# Side-chain replacements in a minibinder against a tubulin/FtsZ GTPase domain-containing protein

Target sequence: MREIVHIQAGQCGNQIGAKFWEVISDEHGIDPTGTYHGDSDLQLDRISVYYNEATGGKYVPRAILVDLEPGTMDSVRSGPFGQIFRPDNFVFGGWNKALVTV

Starting binder sequence: EKLIELIKKIAKAAGLSEEQIKNIIEVAKKLSKILPSPKEVLIVIKTIIEIIKEGINDFALIIDKERSPDPSELLIRVFDFKRGTIIEFYYEIQ

The two are predicted to dock like this:
Amino acid sequence: MREIVHIQAGQCGNQIGAKFWEVISDEHGIDPTGTYHGDSDLQLDRISVYYNEATGGKYVPRAILVDLEPGTMDSVRSGPFGQIFRPDNFVFGGWNKALVTV
Amino acid sequence: EKLIELIKKIAKAAGLSEEQIKNIIEVAKKLSKILPSPKEVLIVIKTIIEIIKEGINDFALIIDKERSPDPSELLIRVFDFKRGTIIEFYYEIQ
Repeated sequence: MREIVHIQAGQCGNQIGAKFWEVISDEHGIDPTGTYHGDSDLQLDRISVYYNEATGGKYVPRAILVDLEPGTMDSVRSGPFGQIFRPDNFVFGGWNKALVTV
Repeated sequence: EKLIELIKKIAKAAGLSEEQIKNIIEVAKKLSKILPSPKEVLIVIKTIIEIIKEGINDFALIIDKERSPDPSELLIRVFDFKRGTIIEFYYEIQ
């Protein structure tokens, strides 16, 4: 399998991850709804590296988003490609709060 | 299942709190829907536990099966955004 799986955590991790998926989606002809609008077989061959195909022919990033700080997930979801992420791939709750209490 | 039980034991032994263990189990469940092998899920979760123990709380973890030199190996890259470093892990999954 020639797949990439991405886990992003923390404020910068999720912000940089959101930008990464924006760039990758533009390169592969995928719009914010997960719909492919390109006309290149090269794009289609590479989509399976980054995306899972969902029902209705939508392409969903193979990404898990971990909300370690409140508000980070809202920022990602309100961004230009925020709706492309599968809701079930969001993990809410902060394990880092227990680690930072010194 | 057996994987979740094992993850709980490993996380408890690592000193993680109940809230941390709960969140790691949620990640493991989601990974199981994406990764075909319980061994792969376990490897990734162990890596995440090490990241947490090192105090890394702002990261991206990438499981790269495209650039693996051997299909029986798992390449994990961890981007630590606070330190500005990249950590690479190579695992065998036979």

The target is a tubulin/FtsZ GTPase domain-containing protein from bony vertebrates. The 94-residue binder pairs its first strand with the target's N-terminal strand through backbone hydrogen bonds. Its second helix covers hydrophobic target residues V5, I7, I64 and V91, its loops meet target C12 and G13, and its second and third helices contact target W95.

All structures and binding effects described here are computed, not measured. Each variant is compared with the baseline, the best design so far. Residues belong to the binder unless marked as the target's.

## R77T

The calculation favors R77T, which becomes the baseline. Neither side chain at this second-strand position steadily contacts the target, so any benefit is presumably indirect. On the first strand, I62 and D64 gain contact with target I4, and D64 forms a salt bridge to target R2, while E66 loses its bridge to target R46.

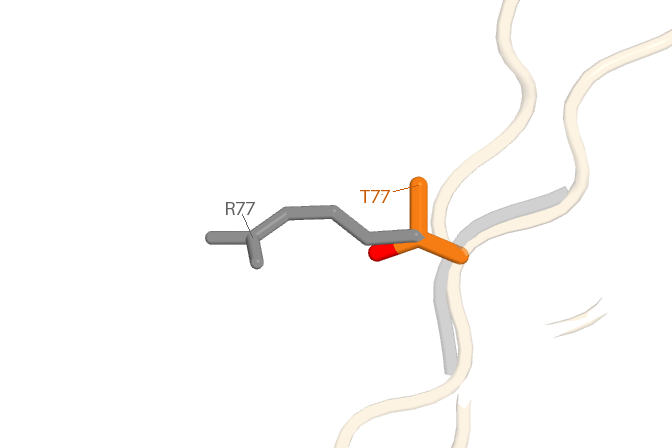
R77T has no target residue near enough to draw; close-ups show old side chains in gray, new ones in orange and target residues in blue. Dashes in these pictures mark polar contacts in a single prediction; a bond that most other predictions lack is treated as absent in the text.

## L31P/A60F/I62V/E66L

This variant is predicted to weaken binding. On the first strand, F60 reaches target H6, Q8, G17 and F20, but P31 gives up leucine's contacts with target I7 and I64. Proline also lacks the backbone NH that helices rely on, making it a plausible cause.

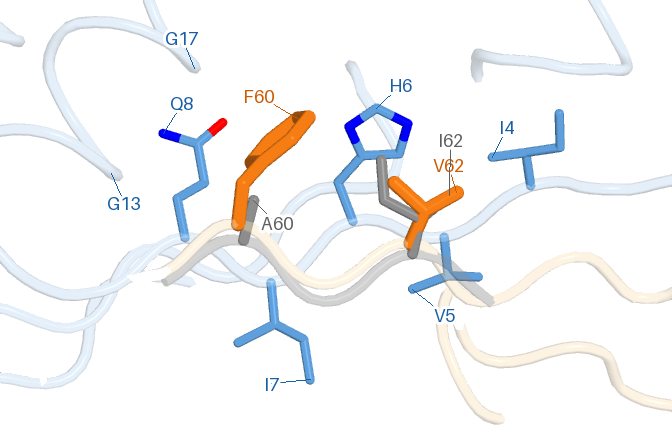
A60F and I62V beside target I4 through Q8, G13 and G17.

## L61I

L61I leaves predicted binding about the same and is not kept. Both hydrophobic residues rest against target I7 and preserve the strand's backbone hydrogen bond to it.

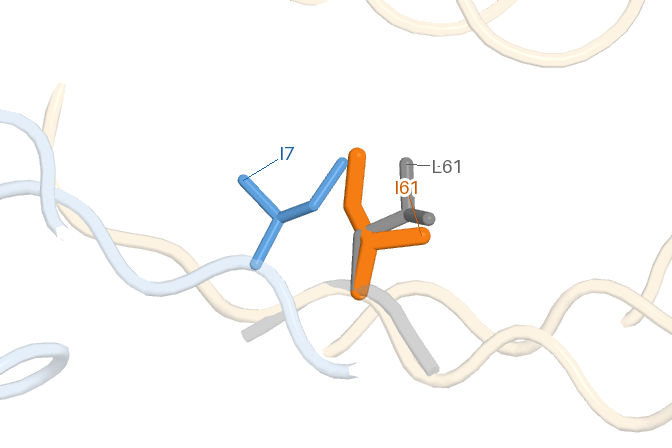
L61I beside target I7.

## E26T/V27I/D64S

The calculation is indifferent to these replacements, so the baseline stays. In the second helix, T26 still touches target V91 and the larger I27 adds target V66. S64 trades a salt bridge to target R2 for hydrogen bonding, so gains and losses may cancel.

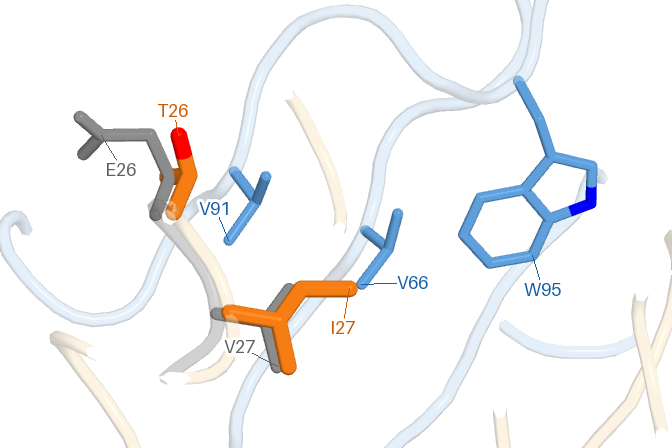
V27I and E26T with target V66, V91 and W95.

## F81V

F81V is disfavored by the calculation. The loop phenylalanine covers target C12, G13 and I16, whereas valine misses G13. D58 also loses its hydrogen bond to that glycine, suggesting that the large ring both fills space and steadies nearby contacts.

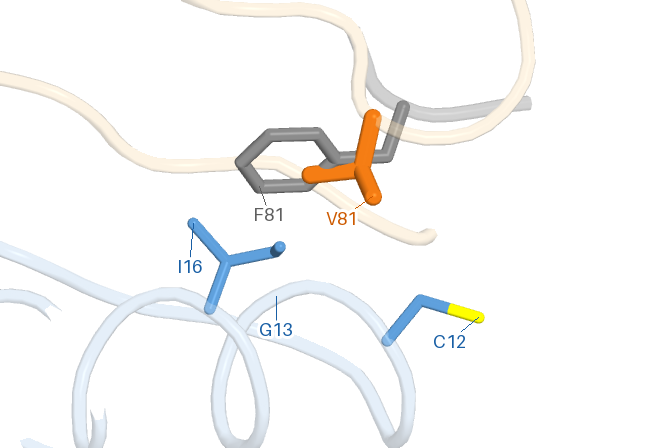
F81V with target C12, G13 and I16.

## E26S/L35A/E73Q

Together, these replacements are predicted to weaken binding. The short S26 only grazes target V91, and the uncharged Q73, on the second strand, drops a salt bridge to target R2. Loop position 35 has little contact either way. The bridge from D64 to target R2 and the backbone bond from K65 to target E3 also disappear, leaving several possible causes.

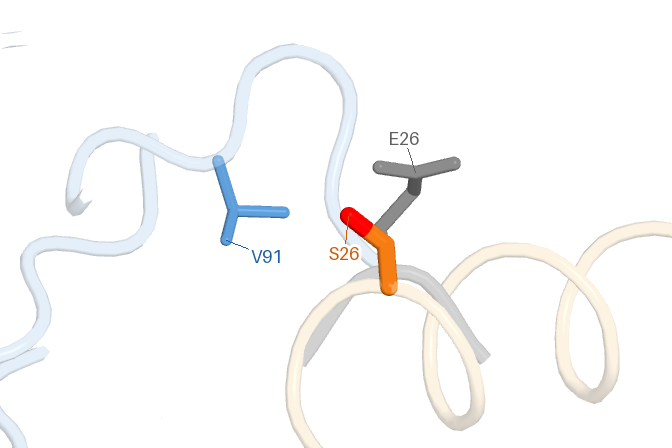
E26S beside target V91.

## Q20E/K30R/L61I

Predicted binding hardly changes, and the variant is set aside. In the second helix, E20 stays against target W95 but loses the hydrogen bond to its backbone. R30 retains lysine's hydrogen bond to the target D88 backbone while leaving target N89 and F90.

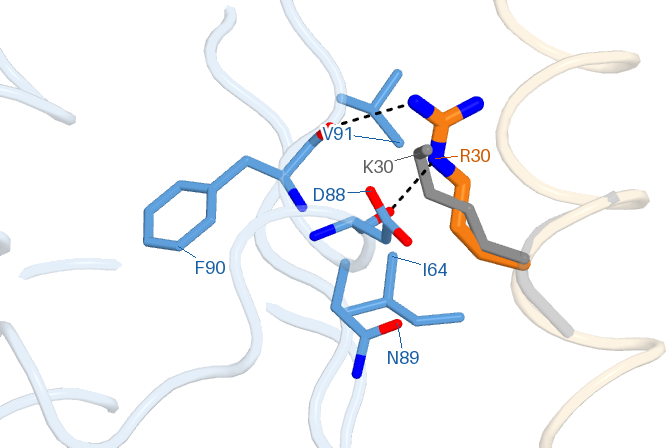
K30R with target I64 and D88 through V91.

## Q20L/D64W/K65D

This combination is neither favored nor disfavored, so it is not kept. L20 lies against target W95 and A98, while positions 64 and 65 lose their salt bridges to target R2 and E3. Both make backbone hydrogen bonds to those partners, which may explain why the strand tolerates such different side chains.

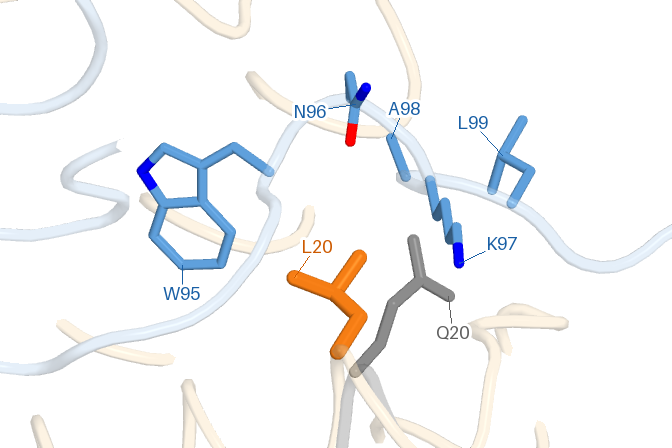
Q20L beside target W95 through L99.

## L31Y/I52A/D58P/R67E

The calculation strongly disfavors this variant. It yields no reliable binding geometry, so only the old contacts offer clues. L31 touches target I7 and I64, I52 touches target W95, and D58 hydrogen-bonds to the backbone of target C12 and G13. R67, on the first strand, forms a salt bridge with target E3, which glutamate could repel. Any of these disruptions may contribute.

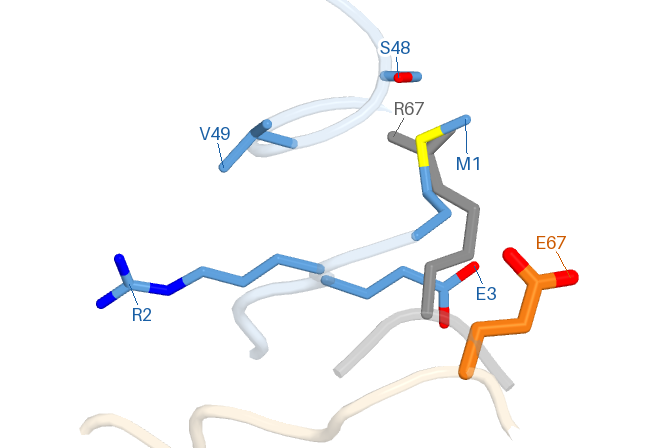
R67E with target M1, R2, E3, S48 and V49.

## E26S/L31E/D64E/E66V

Weaker binding is predicted for this set. E64 preserves the salt bridge to target R2, and position 66 remains peripheral. However, S26 nearly loses target V91, and E31 loses target I7. Placing a carboxylate in leucine's hydrophobic surroundings is probably costly, because the charge must shed water.

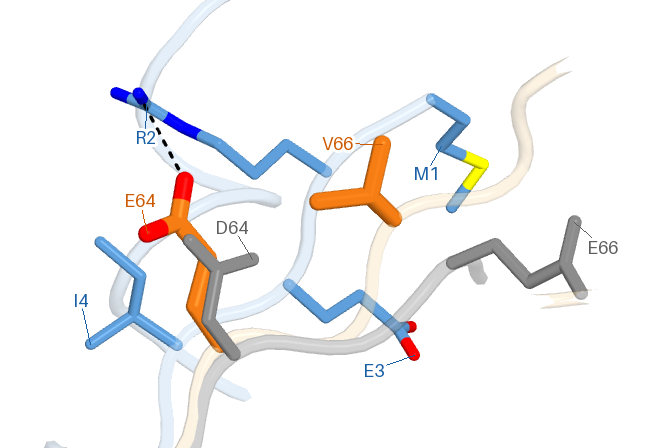
D64E and E66V beside target M1 through I4.

## N23V/K30R/L61I

This variant is predicted to strengthen binding and becomes the baseline. In the second helix, V23 exchanges a hydrogen bond to the target G94 backbone for contact with target G93 and W95. R30 and I61 keep their hydrogen bonds to target D88 and I7. K30R/L61I brings no gain alongside Q20E, which points toward the nonpolar V23, although N23V is not tested alone.

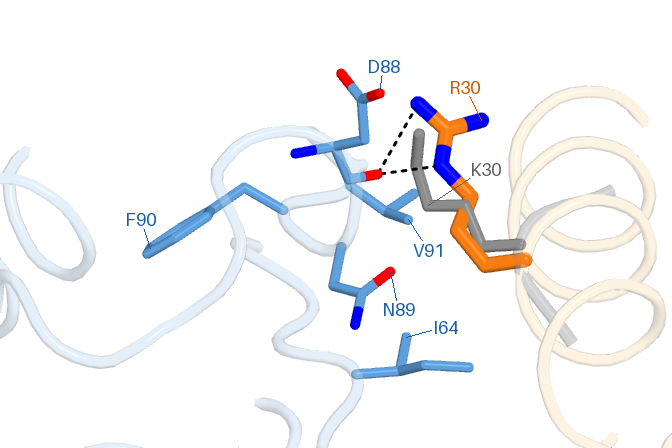
K30R among target I64, D88, N89, F90 and V91.

## K2R/K22N/I52F/K65A

These replacements are favored by the calculation, and all are carried forward. Third-helix position 52 switches from target W95 to target L68, a suitable hydrophobic partner for phenylalanine. A65 loses the salt bridge to target E3 but keeps the backbone pairing. Helical positions 2 and 22 have no lasting target contact. Repacking around F52 could explain the gain, but its share cannot be separated.

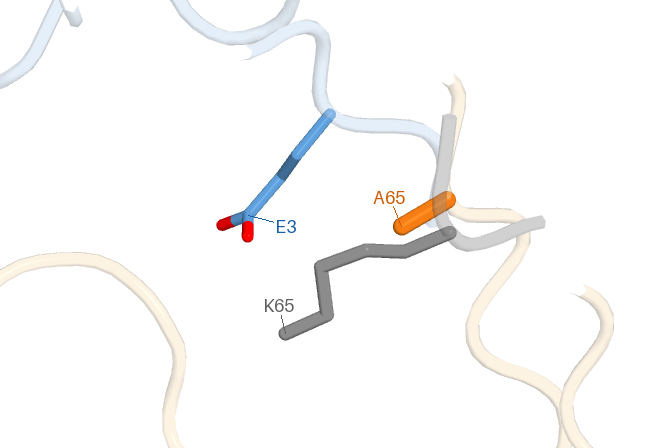
K65A beside target E3.

## I34L

I34L makes little difference to the prediction and is not adopted. Either isomer at this second-helix position contacts target V5, R62 and I64, so the exact branching seems unimportant.

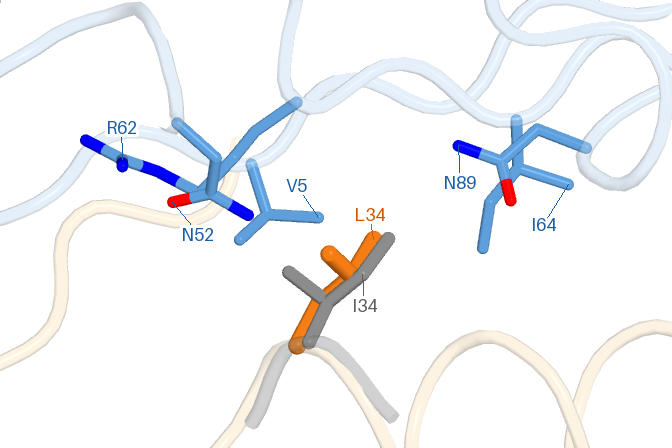
I34L with target V5, N52, R62, I64 and N89.

## I61E

I61E is predicted to weaken binding. Glutamate keeps the backbone bond to target I7 and even adds contact with it, so contacts alone do not explain the result. Since leucine and isoleucine perform alike here, the likely cost is a charge in a nonpolar environment.

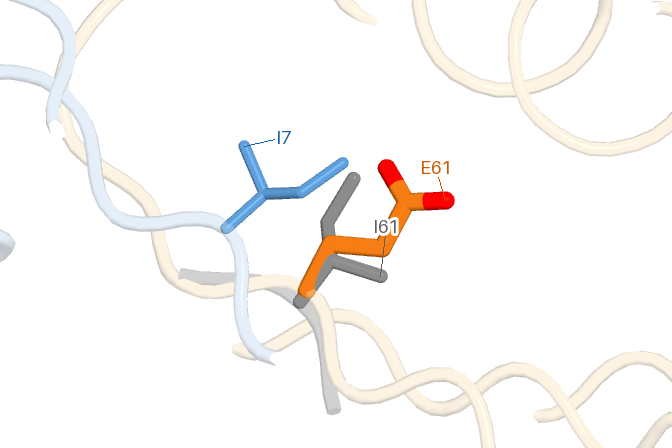
I61E beside target I7.

## K33I/F52W/D58S/A60S

The calculation puts this variant level with the baseline, which stays. In the second helix, I33 gives up a salt bridge to target D88, while W52 still meets target L68. S58 preserves the loop's hydrogen bonds to the backbone of target C12 and G13, suggesting that a small hydroxyl side chain can stand in for aspartate.

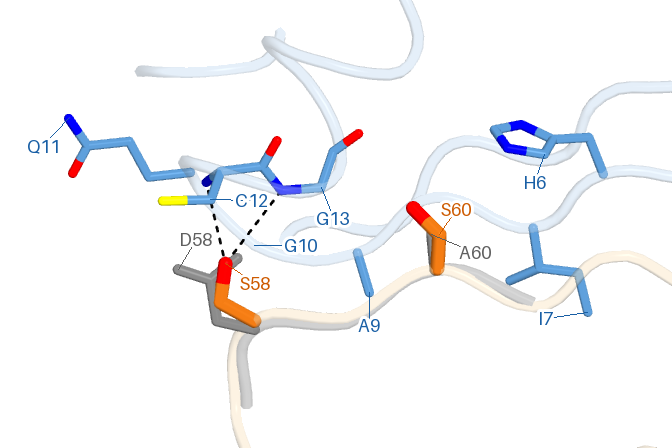
D58S and A60S with target H6, I7 and A9 through G13.

## K33M

With K33M, predicted binding is essentially unchanged, and lysine is retained. Methionine removes both an attraction to target D88 and a repulsion from target R86, effects that may offset each other.

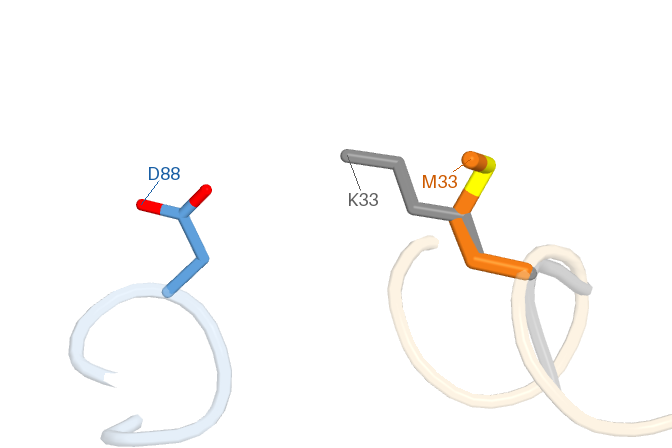
K33M beside target D88.

## E19L/D58R/E66P

Much weaker binding is predicted here. L19, in the second helix, gains contact with target L68, G93 and G94, but the long, positive R58 loses the hydrogen bonds to target C12 and G13. P66 loses a hydrogen bond to target M1 and may distort the strand. Either loss could outweigh the added contact.

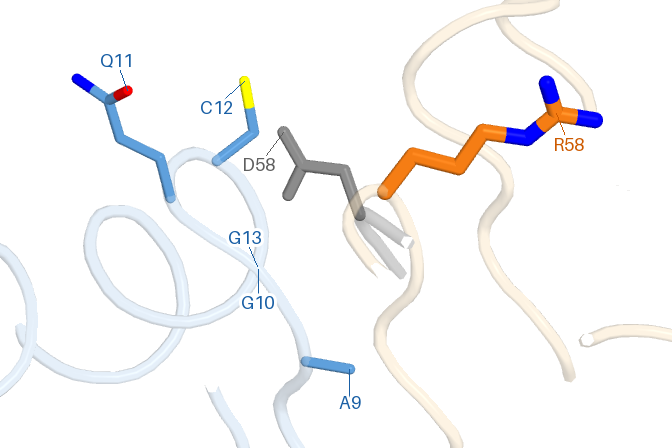
D58R beside target A9 through G13.

## V27I/A60N/P71F

This combination is disfavored by the calculation. The binder shifts, and N60 takes over hydrogen bonding to the backbone around target C12 as D58 loses its hold there. I27 moves from target I64 and V91 to target V66, while loop residue F71 makes no steady contact. The new bonds apparently do not compensate for the rearrangement.

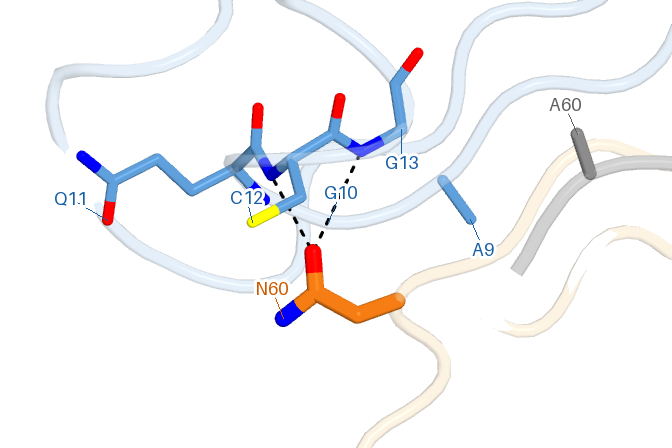
A60N with target A9 through G13, with the old binder superimposed on the new pose.

## The final design

The best design overall is: ERLIELIKKIAKAAGLSEEQINVIIEVAKRLSKILPSPKEVLIVIKTIIEIFKEGINDFAIIIDAERSPDPSELLITVFDFKRGTIIEFYYEIQ

It carries K2R/K22N/N23V/K30R/I52F/L61I/K65A/R77T. The calculation strongly favors it over the start and models its interface with confidence.

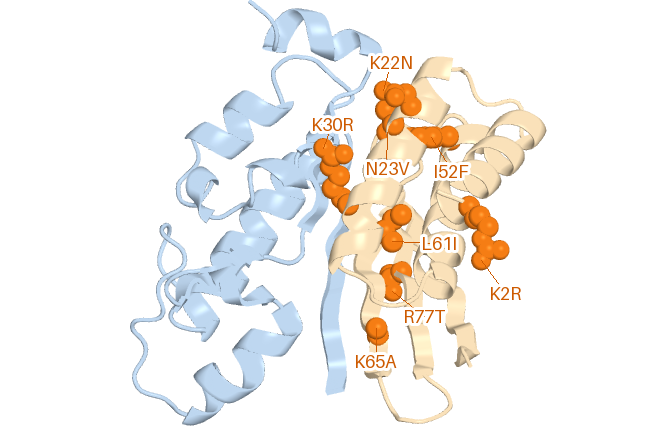
The final complex, with the target pale blue, the binder pale orange and side chains that differ from the start as orange spheres.

## What this target wants from a binder

The predictions favor a strand whose backbone at positions 59, 61, 63, 65 and 67 pairs with target A9, I7, V5, E3 and M1. Position 61 suits leucine or isoleucine, while 64 and 65 tolerate varied side chains.

They also favor hydrophobic cover beside that strand: V27, L31 and I34 over the patch formed by target V5, I7, I64 and V91, with V23 and F52 against target L68. Near target C12 and G13, they prefer a small hydrogen-bond acceptor at 58 and phenylalanine over valine at 81.

The clearest replacements to avoid are I61E and F81V, each disfavored alone. Proline, tyrosine or glutamate at 31, serine at 26, and proline or arginine at 58 also look risky, although that evidence comes only from combined replacements.